User: What is the target?

Advisor: It is a LysM domain-containing protein from the Terrabacteria group, possibly just one domain of it.

User: Here is its sequence: MGLAVAARGGTPSPESTVVVQPGDTLWSIAAEHYPADDVRVRVDDIEQANGLPGPVIQVGQRLRLPG

The starting binder is this nanobody: QVQLQESGGGLVQPGGSLRLSCAASGSISNFLLMGWYRQTPGNQRELVATIKASGVARYADSLKGRFTISRENAENTVYLQMNSLKPEDTAIYYCKYLEAISAYGVDDYWGQGTQVTVSS

Predicted structure:
């Protein structure tokens, strides 16, 4: 269950968690969950937050999505 | 490089319906996702709906059940059917196209936006 997120403007956004669904890529997840942000930057953020060696993910994997 | 042509916006009364379309043209090779986003003045762009190359669709939670995204199989065109429109749906709706350009790279492309106004 994700938390409601405060708008940008000095308040940190809480992170959320998703479970990878069939057909997801880190790129599609970033595009859907960060609609106002650069997809490439957010993929990098997700990789770092989850300790991923690269952009490959598996169905059923839980991913932290930093704010 | 990809170009997007949106159409179908306009003025509609509350409870009405609109169908947006977005046609992608140009060098179309490694399609990942197309979708619709919207933005109101003073607010960040938000997700409306996406459809992946696999055919799997996703919707913003608050919009599920009123909006439907679909894609023509042989065309690089997506549609957003918007039913039971409310004044809060008033926004500029943007089409997005996402493609892989390498094992490590992606590009996104945005349409110019189409205005949807729901007003009595």
């Amino acid at each position: 269950m994700g938390l409601a997120v405060a708008a940008r403007g000095g308040t940190p956004s809480p992170e959320s968690t998703v479970v990878v669904q069939p057909g997801d890529t880190l790129w599609s997840i970033a595009a859907e969950h960060y609609p106002a942000d650069d997809v490439r930057v957010r993929v990098d953020d997700i990789e770092q937050a989850n300790g991923l060696p690269g952009p490959v993910i598996q169905v059923g994997q839980r991913l932290r999505l930093p704010g | 490089q990809v170009q997007l042509q949106e159409s179908g916006g306009g003025l509609v009364q509350p409870g009405g319906s609109l169908r947006l379309s977005c046609a992608a043209s140009g060098s179309i090779s490694n399609f990942l996702l197309m979708g619709w986003y919207r933005q109101t003045p003073g607010n960040q762009r938000e997700l409306v709906a996406t459809i992946k190359a696999s055919g799997v669709a996703r919707y913003a939670d608050s919009l599920k059940g009123r909006f439907t995204i679909s894609r023509e199989n042989a065309e690089n065109t997506v549609y957003l059917q918007m039913n039971s429109l409310k004044p809060e749906d008033t926004a500029i709706y943007y089409c997005k196209y996402l493609e892989a350009i390498s094992a490590y790279g992606v590009d996104d492309y945005w349409g110019q936006g189409t205005q949807v106004t729901v007003s009595s």

Where does it sit?

Advisor: Numbering each chain sequentially, it covers target helix residues Trp27, Ser28, Ala31, Glu32 and Arg40, with nearby loop residues including Gly23, Asp24, Pro35 and Pro55. The structures are models, so every effect on binding is a prediction too. Each design is compared with the parent, the best so far, and substitutions are always in the binder.

User: In CDR2, Thr50 hydrogen-bonds to target Glu32, and Lys52 forms salt bridges with target Asp24 and Glu32. CDR3 Ser102 grazes target Trp27. Is T50L/K52Y/S102H worth synthesizing for tighter binding?

Advisor: No, it probably binds far worse. The models cannot place it reliably. Removing polar partners from an acidic patch is a plausible cause, though the substitutions cannot be separated.

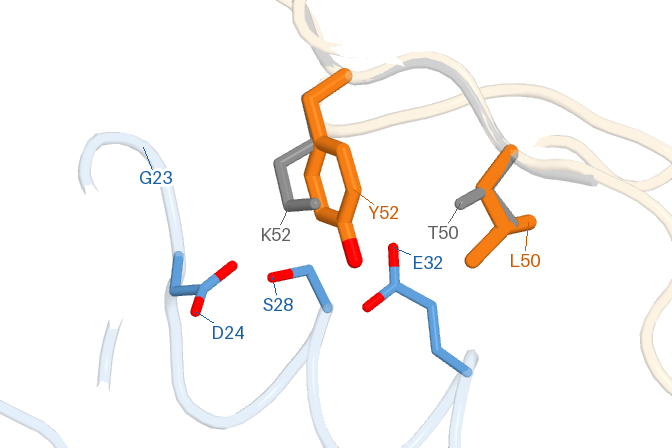
T50L and K52Y overlaid on the parent's pose near target Asp24 and Glu32, with old side chains gray, new ones orange and target residues blue. These views use one predicted model apiece and draw its polar contacts as dashes; the description keeps to bonds found in a majority of the models.

User: CDR1 Leu33 packs against target Ser28 and Glu32. I'm thinking about L33V. Worth it?

Advisor: Probably not; binding is predicted to fall sharply. No dependable pose emerges. Valine may be too short to reach the helix.

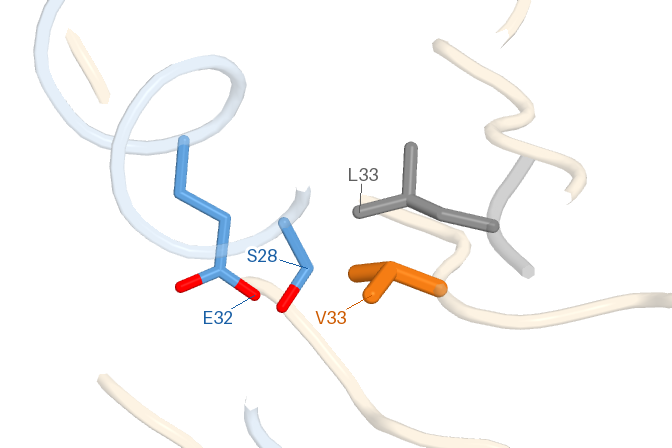
L33V beside target Ser28 and Glu32.

User: Take that same leucine, plus CDR3 Gly105, which brushes target Trp27. Briefly: L33I/G105D and binding?

Advisor: No clear predicted effect, so the parent stays. Ile33 lightly touches target Ser28, Ala31 and Glu32, and Asp105 grazes target Trp27 and Arg40. Binder Lys52 loses target Ser28, and binder Asp107 loses its salt bridge to Arg40. Isoleucine may pass by retaining leucine's bulk.

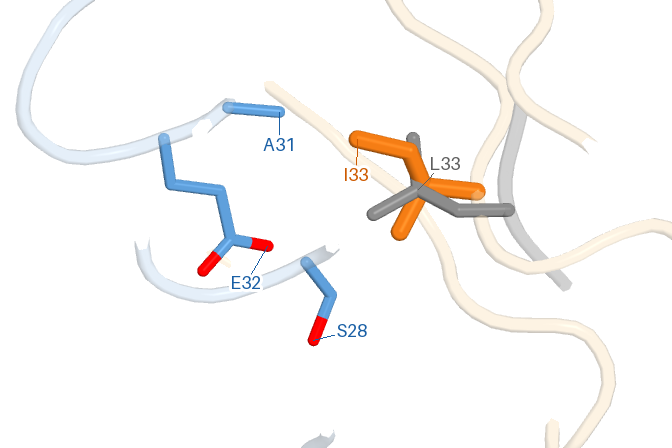
L33I beside target Ser28, Ala31 and Glu32.

User: In CDR3, Ala100 skims target Trp27, while Val106 packs against target Trp27 and Arg40 and makes a backbone hydrogen bond to Arg40. What does A100G/V106A do to the interaction?

Advisor: It is predicted to loosen it greatly, leaving the pose uncertain. Alanine offers less hydrophobic surface, and glycine may make the loop floppier; either could contribute.

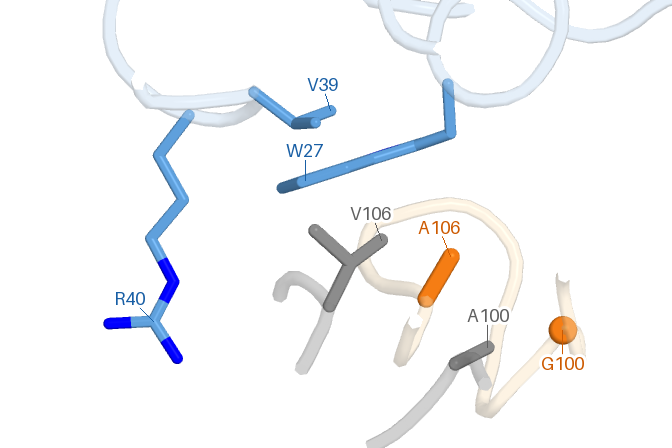
A100G and V106A near target Trp27, Val39 and Arg40.

User: CDR2 Arg58 forms salt bridges with target Asp24 and Glu32. Is R58Y worth making?

Advisor: No, it probably binds much more weakly. The complex no longer models convincingly, likely because tyrosine cannot supply the positive charge.

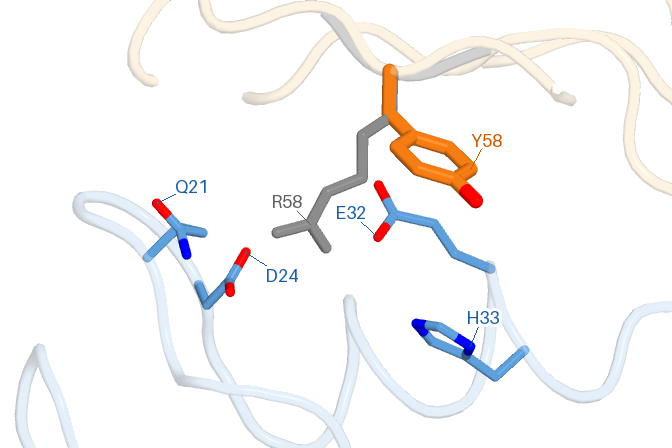
R58Y overlaid on the parent's pose near target Asp24 and Glu32.

User: Lys52 pairs with those target acids too. In CDR3, Ala103 grazes target Trp27 and Pro55, and Asp107 pairs with target Arg40. Would K52L/A103L/D107K be worth it?

Advisor: Probably not; a large drop is predicted, with no trustworthy pose. Leu52 cannot form salt bridges, and Lys107 might repel the arginine, but neither is tested alone.

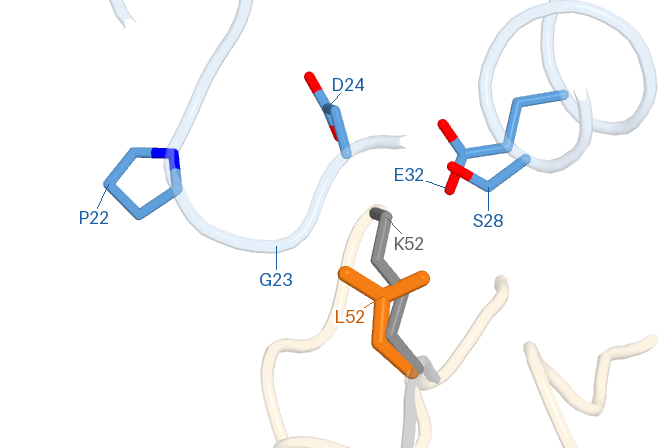
K52L overlaid on the parent's pose near target Asp24, Ser28 and Glu32.

User: Back to Val106, lying against target Trp27 and Arg40. Briefly: V106I and binding?

Advisor: Improves it, in the prediction, and this design becomes the parent. Ile106 keeps that packing and the backbone hydrogen bond, and also reaches target Val39. The extra carbon probably fills the hydrophobic patch better while preserving valine's branched shape.

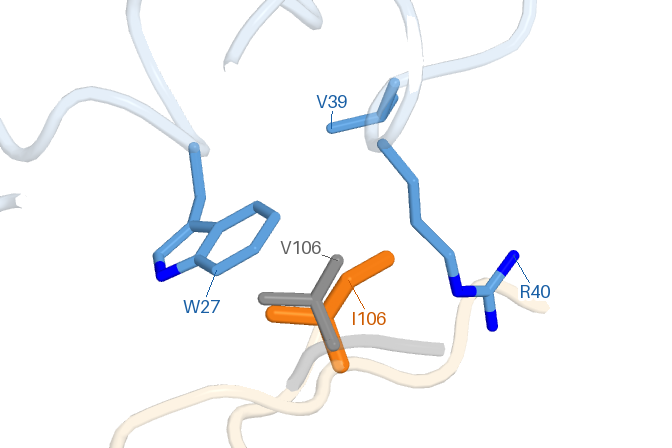
V106I among target Trp27, Val39 and Arg40.

User: In this parent, Arg58 packs against target Glu32 and forms a salt bridge with it. Say what R58L does.

Advisor: It is expected to loosen the interaction severely, and the binder finds no settled position. As with tyrosine, the missing charge is the likely problem.

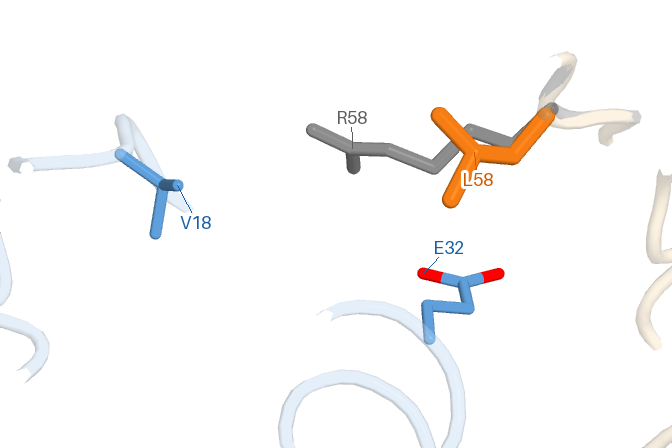
R58L overlaid on the parent's pose near target Val18 and Glu32.

User: Thr50 packs against target Glu32 and hydrogen-bonds to it. Is T50R worth synthesizing?

Advisor: No, it probably binds far worse. Its placement is unresolved. Although arginine complements glutamate in charge, this spot may only have room for a small hydrogen-bond donor.

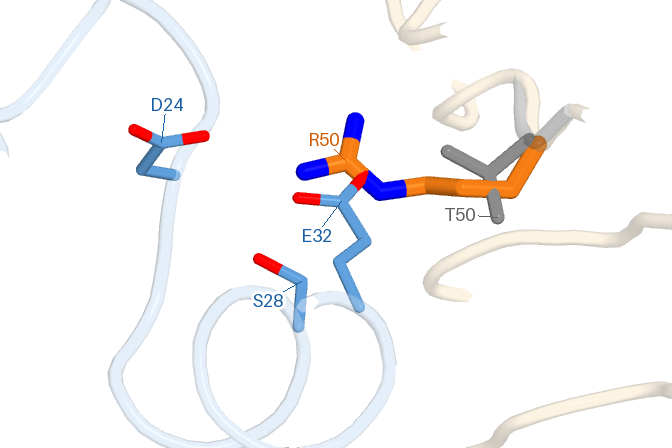
T50R overlaid on the parent's pose near target Asp24, Ser28 and Glu32.

User: CDR2 Ser54 just brushes target Gly23. How about S54D?

Advisor: Probably not worth it; binding is predicted to fall. Asp54 grazes target Pro22 instead. Binder Lys52 loses its packing against target Asp24 and its salt bridge to Glu32, and binder Asp107 loses target Arg40. A negative charge near the acidic patch may disturb the pairing there.

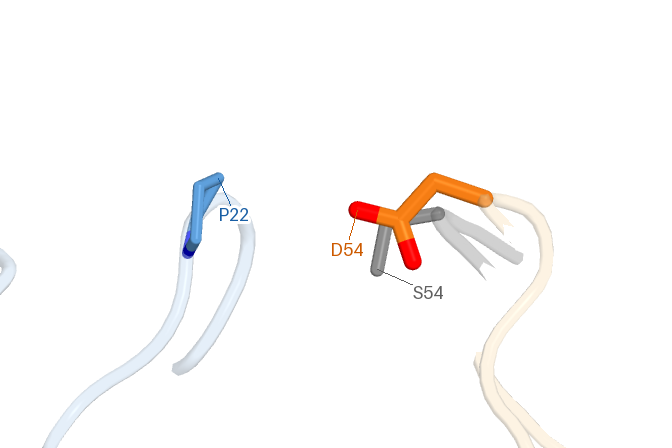
S54D near target Pro22, with the parent overlaid on the new pose.

User: CDR3 Lys96 lightly touches target Ala31 and Val39, and Ile106 rests against target Trp27, Val39 and Arg40. Briefly: K96V/I106M and binding?

Advisor: Impairs it, according to the models. Met106 keeps isoleucine's contacts, but Val96 makes no lasting ones, and binder Leu98 stops packing against target Trp27. That loss may matter, though which substitution causes it is unclear.

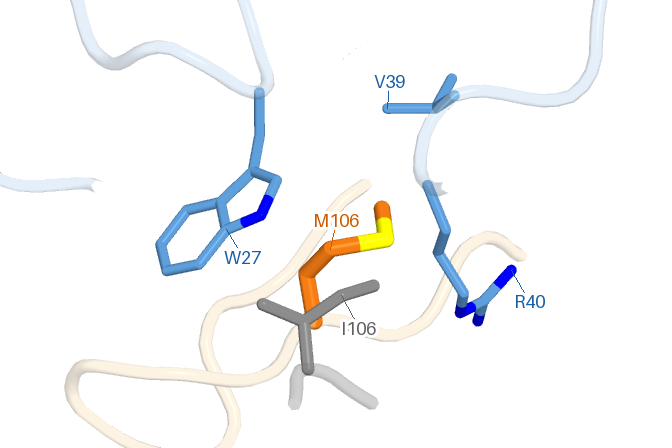
I106M among target Trp27, Val39 and Arg40.

User: CDR1 Leu32 packs against target Trp27, while CDR2 Ala53 and CDR3 Gly105 have no consistent contact in this parent. What does L32N/A53N/G105S do?

Advisor: It is predicted to loosen the interaction greatly, and no credible complex results. Putting a polar amide against the tryptophan ring is the likeliest cause, but it is not isolated.

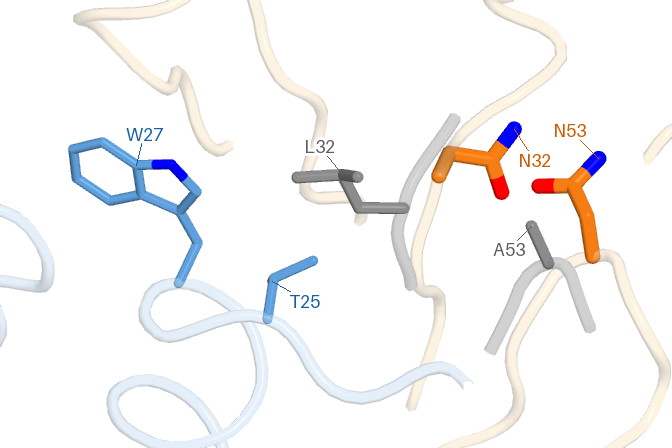
L32N and A53N overlaid on the parent's pose near target Thr25 and Trp27.

User: Returning to Ser54, at the edge of target Gly23, is S54T worth making?

Advisor: Probably not; predicted binding looks unchanged, and the parent stays. Thr54 brushes the same glycine. Unlike aspartate, it keeps a neutral hydroxyl, which may be why it is tolerated.

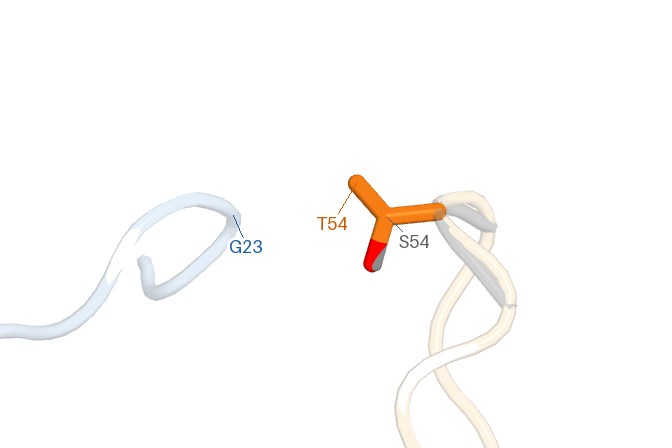
S54T near target Gly23, with the parent overlaid on the new pose.

User: Thr50 and Arg58 both hold target Glu32, and Ile106 lies on the target's Trp27 patch. I'm considering T50N/R58H/I106N. Worth it?

Advisor: Probably not; a steep fall is predicted, and the binding arrangement is uncertain. Histidine is mostly uncharged, and Asn106 gives up hydrophobic packing, so both regions may suffer.

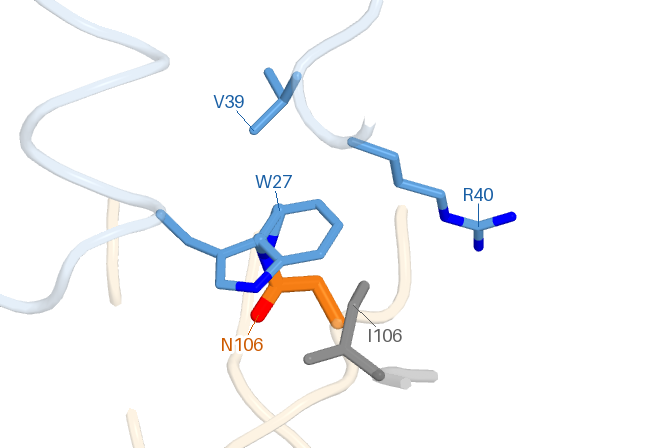
I106N beside target Trp27, Val39 and Arg40.

User: Within CDR3, Lys96 grazes target Ala31 and Val39, Ala100 has no stable contact, and Ala103 skims target Trp27 and Pro55. Briefly: K96L/A100E/A103L and binding?

Advisor: A predicted improvement, making this the new parent. Leu96 brushes only Ala31, Glu100 has no regular partner, and Leu103 still skims Trp27 and Pro55. These contacts do not explain the gain, and no single substitution can take the credit.

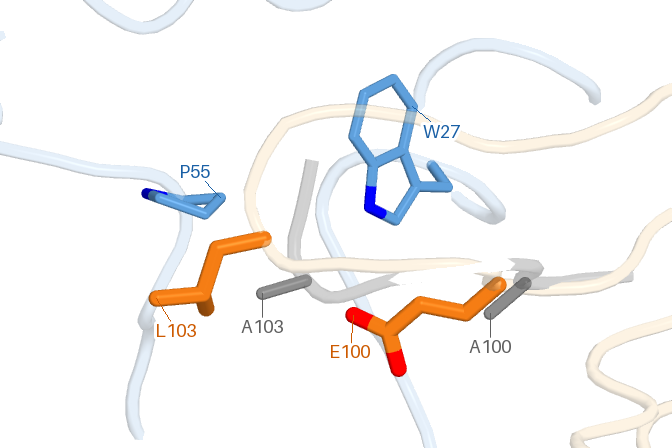
A100E and A103L near target Trp27 and Pro55.

User: Leu33 still sits against target Ser28 and Glu32. Say what L33E does to the interaction.

Advisor: It is expected to loosen it drastically, with no well-defined pose. Glutamate probably sacrifices hydrophobic packing while placing a like charge beside Glu32.

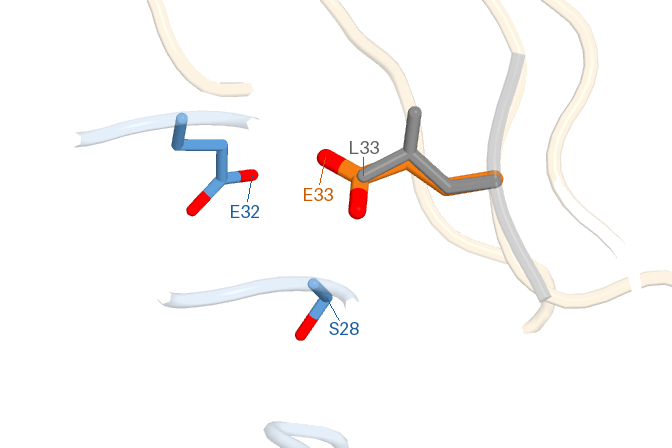
L33E overlaid on the parent's pose near target Ser28 and Glu32.

User: Here Ser102 makes no persistent contact, and Gly105 grazes target Trp27. Is S102N/G105S worth synthesizing?

Advisor: Yes, likely worth it; the predicted gain makes it the parent. Asn102 still lacks a steady partner, and Ser105 only grazes Trp27. Replacing glycine might stiffen CDR3, but the contacts at these positions offer no explanation.

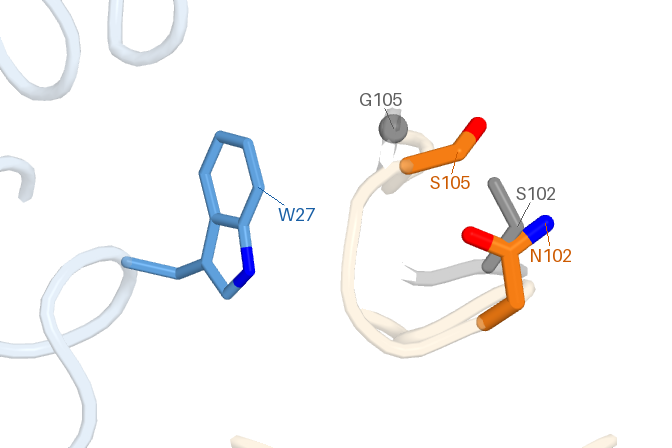
S102N and G105S near target Trp27.

User: Which design is best overall?

Advisor: The one carrying K96L/A100E/S102N/A103L/G105S/V106I, which is predicted to bind far better than the start, with moderate confidence in its interface.

Its sequence is: QVQLQESGGGLVQPGGSLRLSCAASGSISNFLLMGWYRQTPGNQRELVATIKASGVARYADSLKGRFTISRENAENTVYLQMNSLKPEDTAIYYCLYLEEINLYSIDDYWGQGTQVTVSS

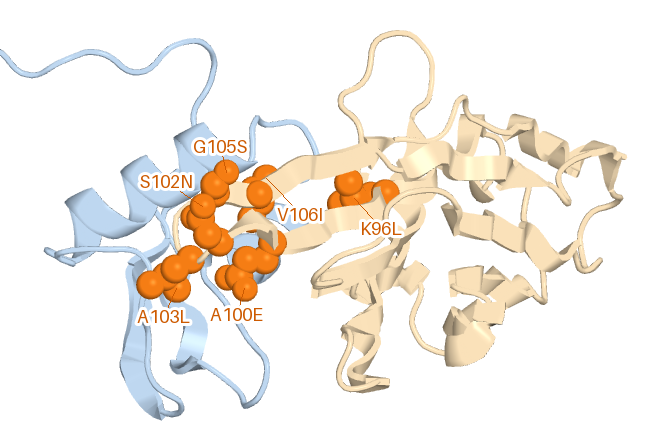
The final complex, with the target pale blue, the binder pale orange and side chains that differ from the start as orange spheres.

User: So what does this target want from a binder?

Advisor: The predictions favor polar partners for the target's acidic patch: binder Thr50 hydrogen-bonding to Glu32, Lys52 pairing with Asp24 and Glu32, and Arg58 pairing with Glu32. Beside them, binder position 33 suits a leucine-sized hydrophobic side chain.

They also favor hydrophobic cover for target Trp27, from binder Leu32, Leu98 and Ile106. Ile106 is the only gain traced to a single substitution, and its backbone hydrogen-bonds to target Arg40, whose salt bridge in the final model comes from binder Asp108. Binder Leu103 and Tyr104 pack against target Pro55, while framework Tyr37, Gln44, Arg45 and Leu47 hold the stretch from target Ala31 to Ala36.

The models argue against shortening binder position 33, putting arginine at 50, removing the charge at 58, or adding acids at 33 or 54. Replacing Lys52, making 32 polar, or making 106 small or polar also looks risky, though that evidence comes only from combined substitutions.